Designing a helical minibinder against TsaB

A tyrosine near the end of a helix marked one edge of the binding site on the target, a Bacteroidota TsaB (tRNA threonylcarbamoyltransferase complex dimerization subunit). The starting binder had 65 residues, forming two helices joined by an acidic loop. All structures and binding changes described here were computed predictions, not measurements.

Target sequence: MSFVLHIDTAGQIASIAISANDTLLVEKLNANQFDHASWIHTALQEAMHEINLSLDKLDAVSVTIGPGSYTGLRVGLSTAKGLCYALEKPLITIPTLQLMASVVESDSNAWICPMIDARRMEVYYAIYDASLQEIQPAQALILNAESFLAELETHKIIFCGNGMEKFKPLCSSDKASFSTASATAAAMISIALGKFLKKEFADLAYCTPLYVKEFYSGSKS

Starting binder: QKISIKKLIKKLEEFKEFIEREIKEADDDDDDDEKAEEELREIFEYISAIIEKRLKKYEENDKKE

Folding the sequences together gives this model.
Amino acid sequence: MSFVLHIDTAGQIASIAISANDTLLVEKLNANQFDHASWIHTALQEAMHEINLSLDKLDAVSVTIGPGSYTGLRVGLSTAKGLCYALEKPLITIPTLQLMASVVESDSNAWICPMIDARRMEVYYAIYDASLQEIQPAQALILNAESFLAELETHKIIFCGNGMEKFKPLCSSDKASFSTASATAAAMISIALGKFLKKEFADLAYCTPLYVKEFYSGSKS
Amino acid sequence: QKISIKKLIKKLEEFKEFIEREIKEADDDDDDDEKAEEELREIFEYISAIIEKRLKKYEENDKKE
């Protein structure tokens, strides 16, 4: 039995979850966009109490690593690293875009393209297949009417995330669809369990969040 | 287990260095640097309390044997 704490603070709404193997035990959400650091500490204490589990019983901590909110990513990764240091447990990192893709229902032939809103007509996106294998890695893109035409020639693509609203009016392909599915920390369970069983752990000393500001070119300033 | 106290103190030092680095990097953000530092110090205090609690457990286990 593996107990895992999941932390997602990459978006505007923070959440934590605790799982036993593939089963959700408890989930806490913070609808207020402020004070994520103090909220996480209280939420974790309450969650552990509700399930009668001590921190020492955790087998791993998983955390979203970005791209995402600078403030949220800082708080989430710092808390997750700190817990891993204190408890001597492994850290699992999950790309924000992969998490967003994971909650989209698709058939086995569709690709999934999560999009995070960026400045102007830019998004940060990645492309995953239905098994959540990476087809195209996370990158920035300036959207226009020709975006994704080559990919849409060969695959149906389900777009998701807050960035899709910029793309939706530009897209005319009947092979594109748009999902409003959104993820919380509970959606991290299946990805984290896979990484835990394969022992795919982050380097605790060197892993860093992928902040949104690192995707901007210097030409703006 | 029996060298865990020394390892745990070393882990606290590593985490402190990480937090100090994150505070410096927060200076590049458009957001309020004072809020960022406050949040990171709050996280450090929380983790330090967990480490102190675990150190007490190791000391108790050493006394049992």

That tyrosine was the target's Y85. Each step introduced mutations into the parent, meaning the best binder so far, and was judged against it.

Step 1. K11→F/F15→P/I50→A/I51→Q altered both binder helices. K11 had rested on target Y85, F15 on S78, G82 and Y85, I50 on L55 and A86, and I51 on A86. On evaluation, this binder was predicted to bind far more weakly than the parent. No reliable bound arrangement emerged. Proline disrupts helices and the other changes removed nonpolar surface, so several causes were plausible.

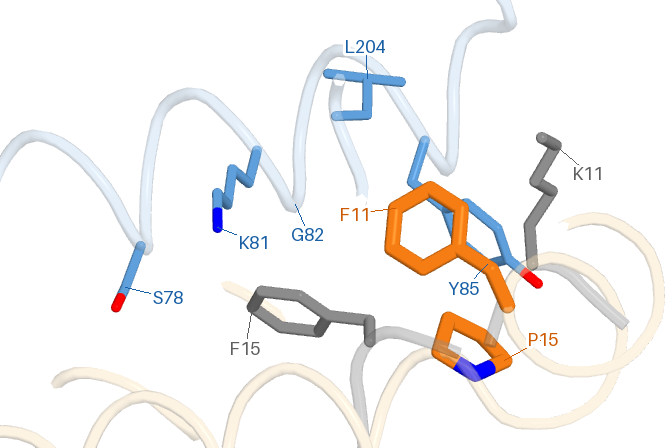
F15→P and K11→F near target S78, K81, G82 and Y85, with old side chains gray, new ones orange and target residues blue. The close-ups each come from a single predicted structure, whose polar contacts are dashed; a bond that most other predictions lack is treated as absent in the text.

Step 2. D29→K/A36→L changed peripheral residues: D29 had grazed target Y70 and K213, and A36 had grazed R74. In silico, affinity was on par with the parent, which was retained. L36 packed against target T71 and R74 while K29 only brushed Y70. Binder L40 lost its hold on R74, so the new packing may simply have replaced the old.

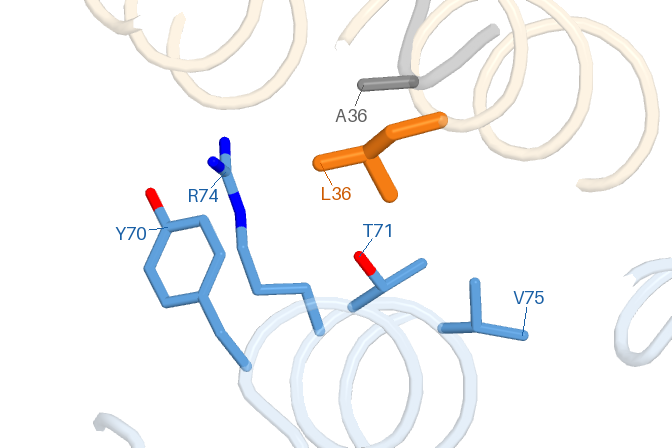
A36→L beside target Y70, T71, R74 and V75.

Step 3. In A26→M/E39→Y/L40→Q/R54→W, A26 had lightly touched target Y70 and R74, E39 had lain against A37 and V75, and L40 against R74. R54 had formed salt bridges with target D56 and E88, hydrogen-bonded to the A86 backbone and packed on L87. The variant was expected to bind much less tightly. It could not be placed with confidence. Losing the arginine's network was one likely cost, and added bulk another.

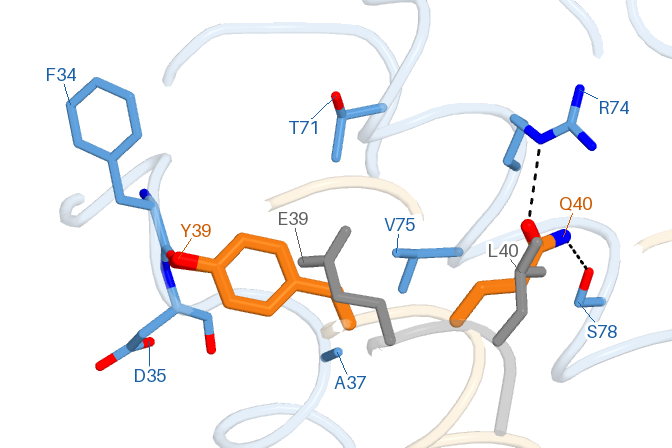
E39→Y and L40→Q near target A37, R74, V75 and S78.

Step 4. F18→Y/I47→F enlarged two central side chains. F18 had packed against target S78 and K81, and I47 against G82 and L83. Predicted binding was far weaker than the parent's, and the complex was poorly defined. Glycine lets a partner helix approach closely, so a phenyl ring over G82 may have been too large, although the new hydroxyl at position 18 could also have interfered.

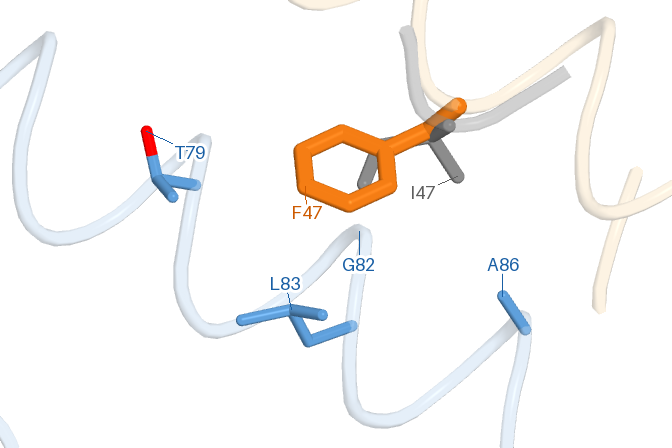
I47→F facing target T79, G82, L83 and A86.

Step 5. F15→A/D31→R replaced the ring covering target S78, G82 and Y85, along with a loop aspartate that skimmed T71. In silico, affinity declined sharply, and no dependable binding mode was found. Alanine could hardly fill the space above G82, making the missing ring the likelier cause, though it was not tested alone.

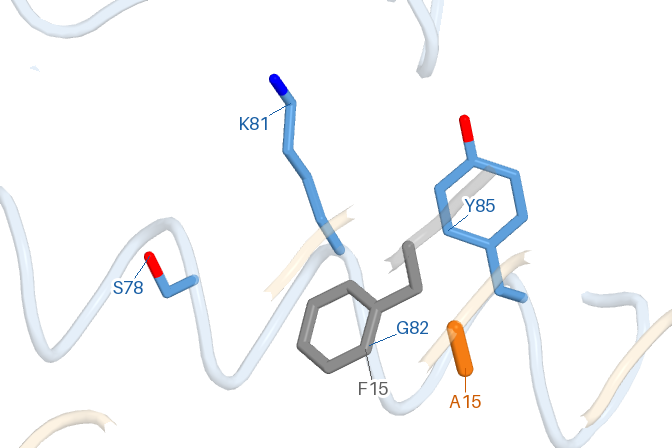
F15→A opposite target S78, K81, G82 and Y85.

Step 6. D28→N/A36→Y/E39→R/L40→I centered on the start of the second helix. D28 and A36 had made slight contact with target K213 and R74, respectively; E39 had packed on A37 and V75, and L40 on R74. The variant was expected to bind far less tightly, and its placement was uncertain. Tyrosine and arginine may have crowded this region, with R39 also bringing positive charge toward target R74.

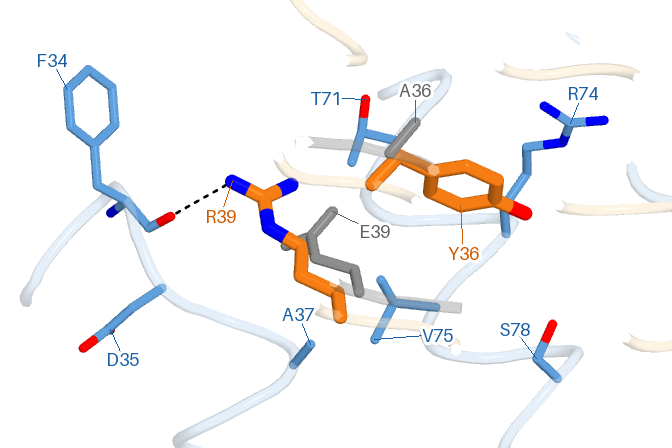
E39→R and A36→Y near target D35, A37, T71, R74 and V75.

Step 7. E14→G/D31→I removed a glutamate that leaned on target Y85 and the aspartate near T71. Evaluation predicted weaker binding than the parent's. Neither new residue kept a steady contact. Glycine offers no side chain to the tyrosine and tends to loosen a helix, either of which could explain the decline.

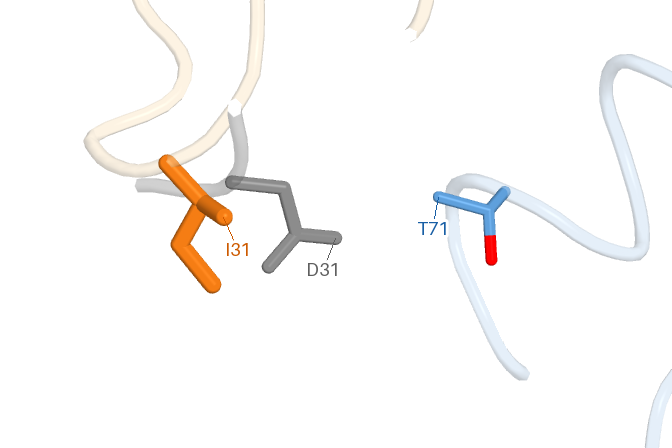
D31→I near target T71.

Step 8. In D28→A/Y46→F, D28 had only approached target K213, whereas Y46 had packed on H41. In silico, affinity matched the parent's, and the pair was not kept. A28 made no lasting contact, and F46 reached target L44 as well as H41. The tyrosine hydroxyl appeared dispensable on this largely nonpolar patch.

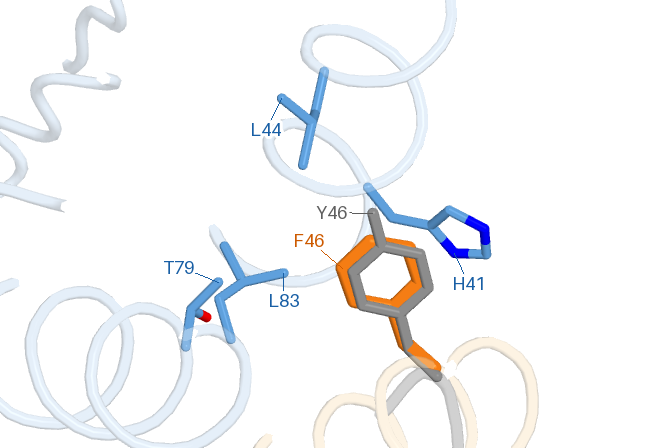
Y46→F beside target H41, L44, T79 and L83.

Step 9. F18→H/Y46→F changed the rings lying on target S78 and K81, and on H41, respectively. The variant was expected to bind more tightly and became the parent. H18 preserved the packing and added a hydrogen bond to target S78, F46 again reached L44, and binder D29 gained a hydrogen bond to target Y70. Since Y46→F had shown no benefit in step 8, the compact, polar histidine was the likelier contributor.

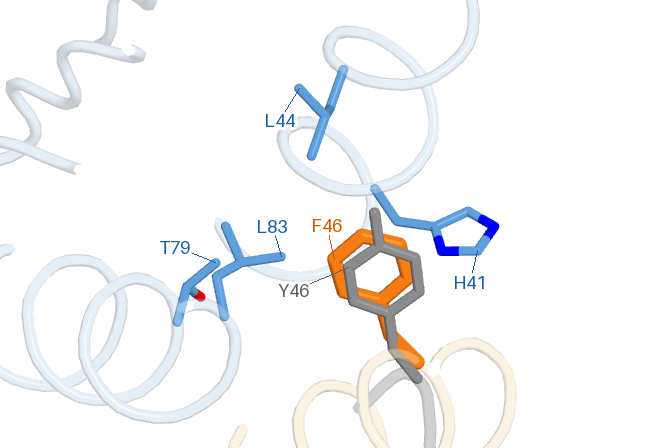
Y46→F with target H41, L44, T79 and L83.

Step 10. E14→D/R21→K/E25→Q/L40→I made conservative exchanges. E14 and L40 had packed on target Y85 and R74, while R21 and E25 had skimmed A205 and Y70. On evaluation, predicted binding was far weaker. D14 and I40 kept their partners, but binder F15 slipped from target S78 and E22 lost its hydrogen bond to Y211. These modest shifts did not readily explain so large a drop.

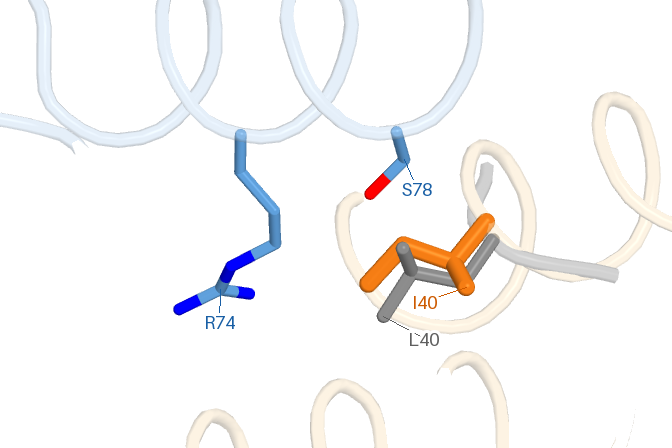
L40→I beside target R74 and S78.

Step 11. D31→K/R54→M replaced two charged residues. In this parent, D31 formed a salt bridge with target K213, and R54 engaged the A86 backbone, L87 and E88. In silico, affinity fell steeply. K31 found no regular partner, M54 merely lay against target D56, and binder K11 and E22 lost contact with Y85 and Y211. Methionine could supply neither arginine's charge nor its hydrogen bond, a probable cost, though reversing the loop charge may have contributed.

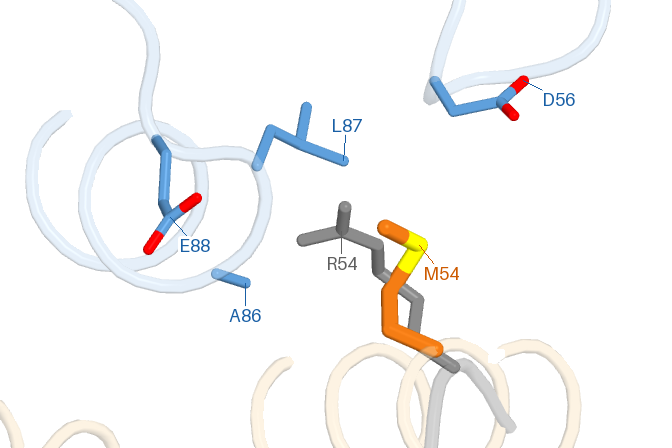
R54→M near target D56, A86, L87 and E88.

Step 12. D31→G/K56→A removed the aspartate paired with target K213 and a lysine with no consistent target contact. The variant was expected to bind about as well as the parent, which stayed in place. Neither new residue engaged the target, while binder K7 settled against E88. The loop salt bridge thus seemed expendable, pointing toward R54 as the main loss in step 11.

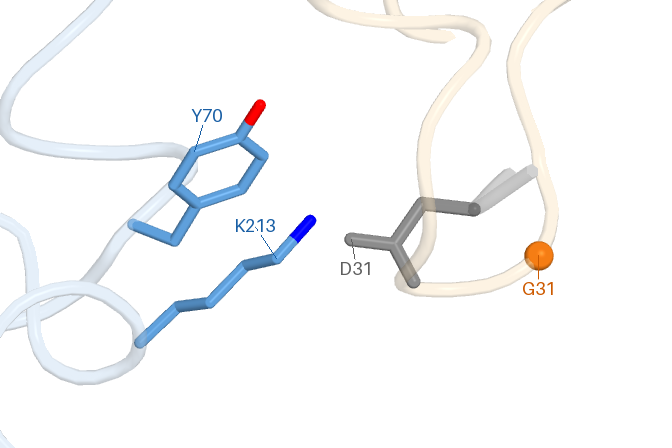
D31→G near target Y70 and K213.

Step 13. In K7→R/D29→K, K7 had lacked a stable partner and D29 had hydrogen-bonded to target Y70. Evaluation predicted stronger binding, and both mutations were carried forward. R7 packed against target E88 and formed a salt bridge with it; K29 lay on Y70, and binder E22 gave up its bond to Y211. D29→K had brought no gain in step 2, so arginine's pairing with the carboxylate was the more plausible cause, although the background differed.

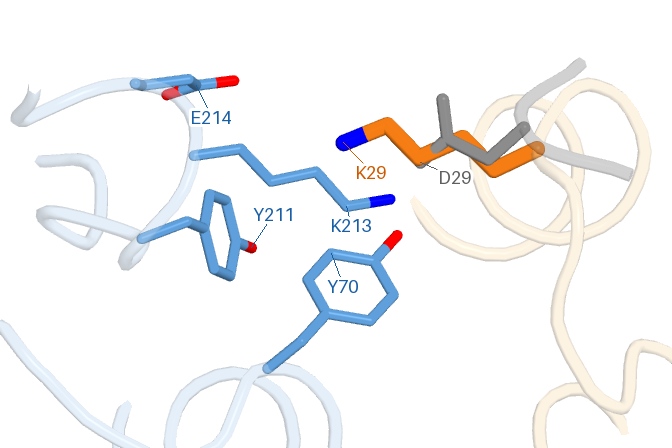
D29→K among target Y70, Y211, K213 and E214.

Step 14. K29→M/R54→V replaced the lysine on target Y70 and the arginine bound to A86, L87 and E88. In silico, affinity dropped far below the parent's. M29 moved to target K213 and V54 scarcely reached A86, although binder E22 regained its bond to Y211. As with tryptophan and methionine, valine could not reproduce the polar network at position 54, which probably accounted for much of the loss.

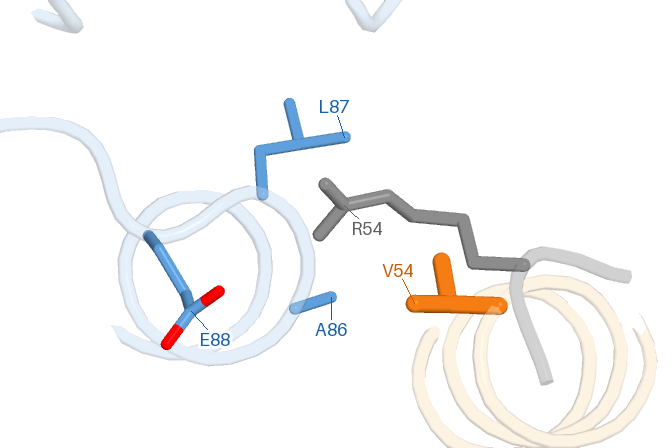
R54→V opposite target A86, L87 and E88.

Step 15. In R7→K/L8→V/I43→N/F46→H, R7 and L8 had contacted target E88, I43 had covered A37, V75 and S78, and F46 had covered H41 and L44. The variant was expected to bind much less tightly. No convincing complex formed. Placing polar side chains on the nonpolar patches under positions 43 and 46 was a likely penalty, though the contacts at target E88 may also have suffered.

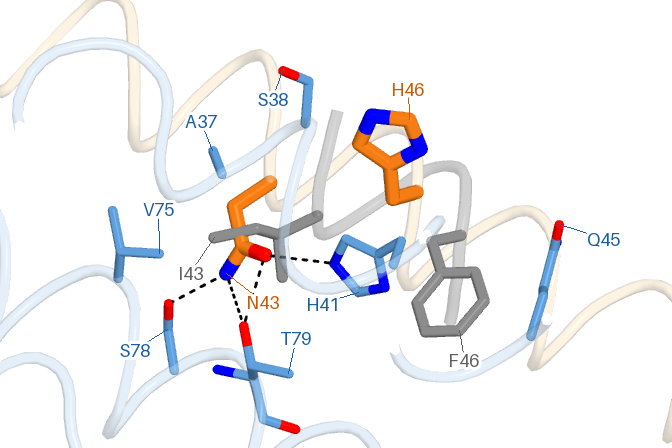
I43→N and F46→H facing target A37, H41, V75 and S78.

Step 16. K11→N/E14→I/E39→Q/I47→T touched both helices. K11 and E14 had rested on target Y85, E39 had packed on A37 and V75 close to the like-charged D35, and I47 had met G82 and L83. This binder was predicted to bind more strongly and became the parent. N11 hydrogen-bonded to the target's Y85 backbone, and I14 packed on that residue. Q39 kept its packing without the charge conflict, T47 retained only G82, and binder E42 gained a hydrogen bond to target S38. A better fit around Y85 and reduced repulsion may both have helped, but no mutation was isolated.

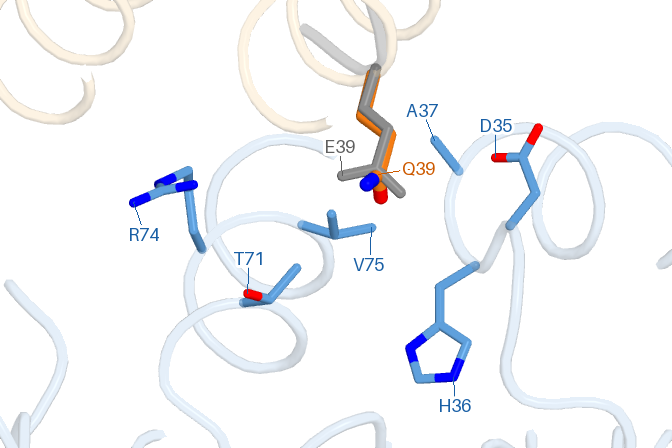
E39→Q beside target D35, A37, R74 and V75.

Step 17. In E25→L/E42→Q, E25 had held no steady contact, while E42 had packed on and hydrogen-bonded to target S38, near the acidic D35. In silico, affinity was level with the parent's, and neither mutation was kept. L25 brushed target Y70, and Q42 touched D35, A37, S38 and H41 only lightly. Relief of repulsion may have been offset by the lost hydrogen bond.

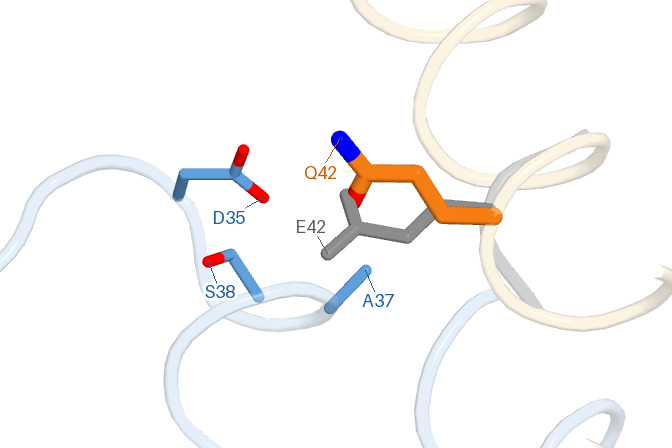
E42→Q near target D35, A37 and S38.

The best design came from step 16 and carried K7→R/K11→N/E14→I/F18→H/D29→K/E39→Q/Y46→F/I47→T. Its interface was modelled with confidence, and its predicted binding was far stronger than that of the starting binder.

Final binder: QKISIKRLIKNLEIFKEHIEREIKEADDKDDDDEKAEEQLREIFEFTSAIIEKRLKKYEENDKKE

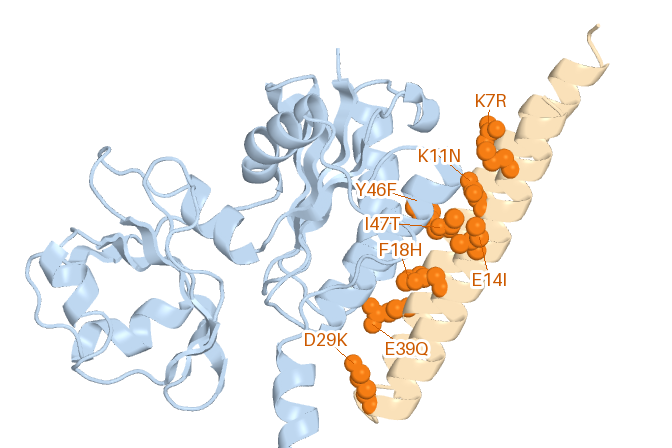
The final complex, with the target pale blue, the binder pale orange and side chains that differ from the start as orange spheres.

The predictions favored close packing along the target helix running from R74 to L87. On the binder, this meant an aromatic ring at position 15 over target G82 and Y85, a compact hydrogen-bonding ring at 18 beside S78, and isoleucine or threonine at 47. Nonpolar residues at binder positions 43, 46, 50 and 51 covered target V75, L44, L55 and A86. Around target Y85, the favored design combined a small amide at 11 with a nonpolar side chain at 14.

At the edges, the predictions favored arginines at binder positions 7 and 54 for target E88, with R54 also bonding to the A86 backbone, and a neutral glutamine at 39 near target D35. Binder positions 25, 28 and 31 appeared more forgiving. The changes to avoid, each inferred from combined mutations, were replacing R54, removing the ring at 15, putting proline or glycine in the contact helix, adding bulk at 39 or 47, and making positions 43 and 46 polar.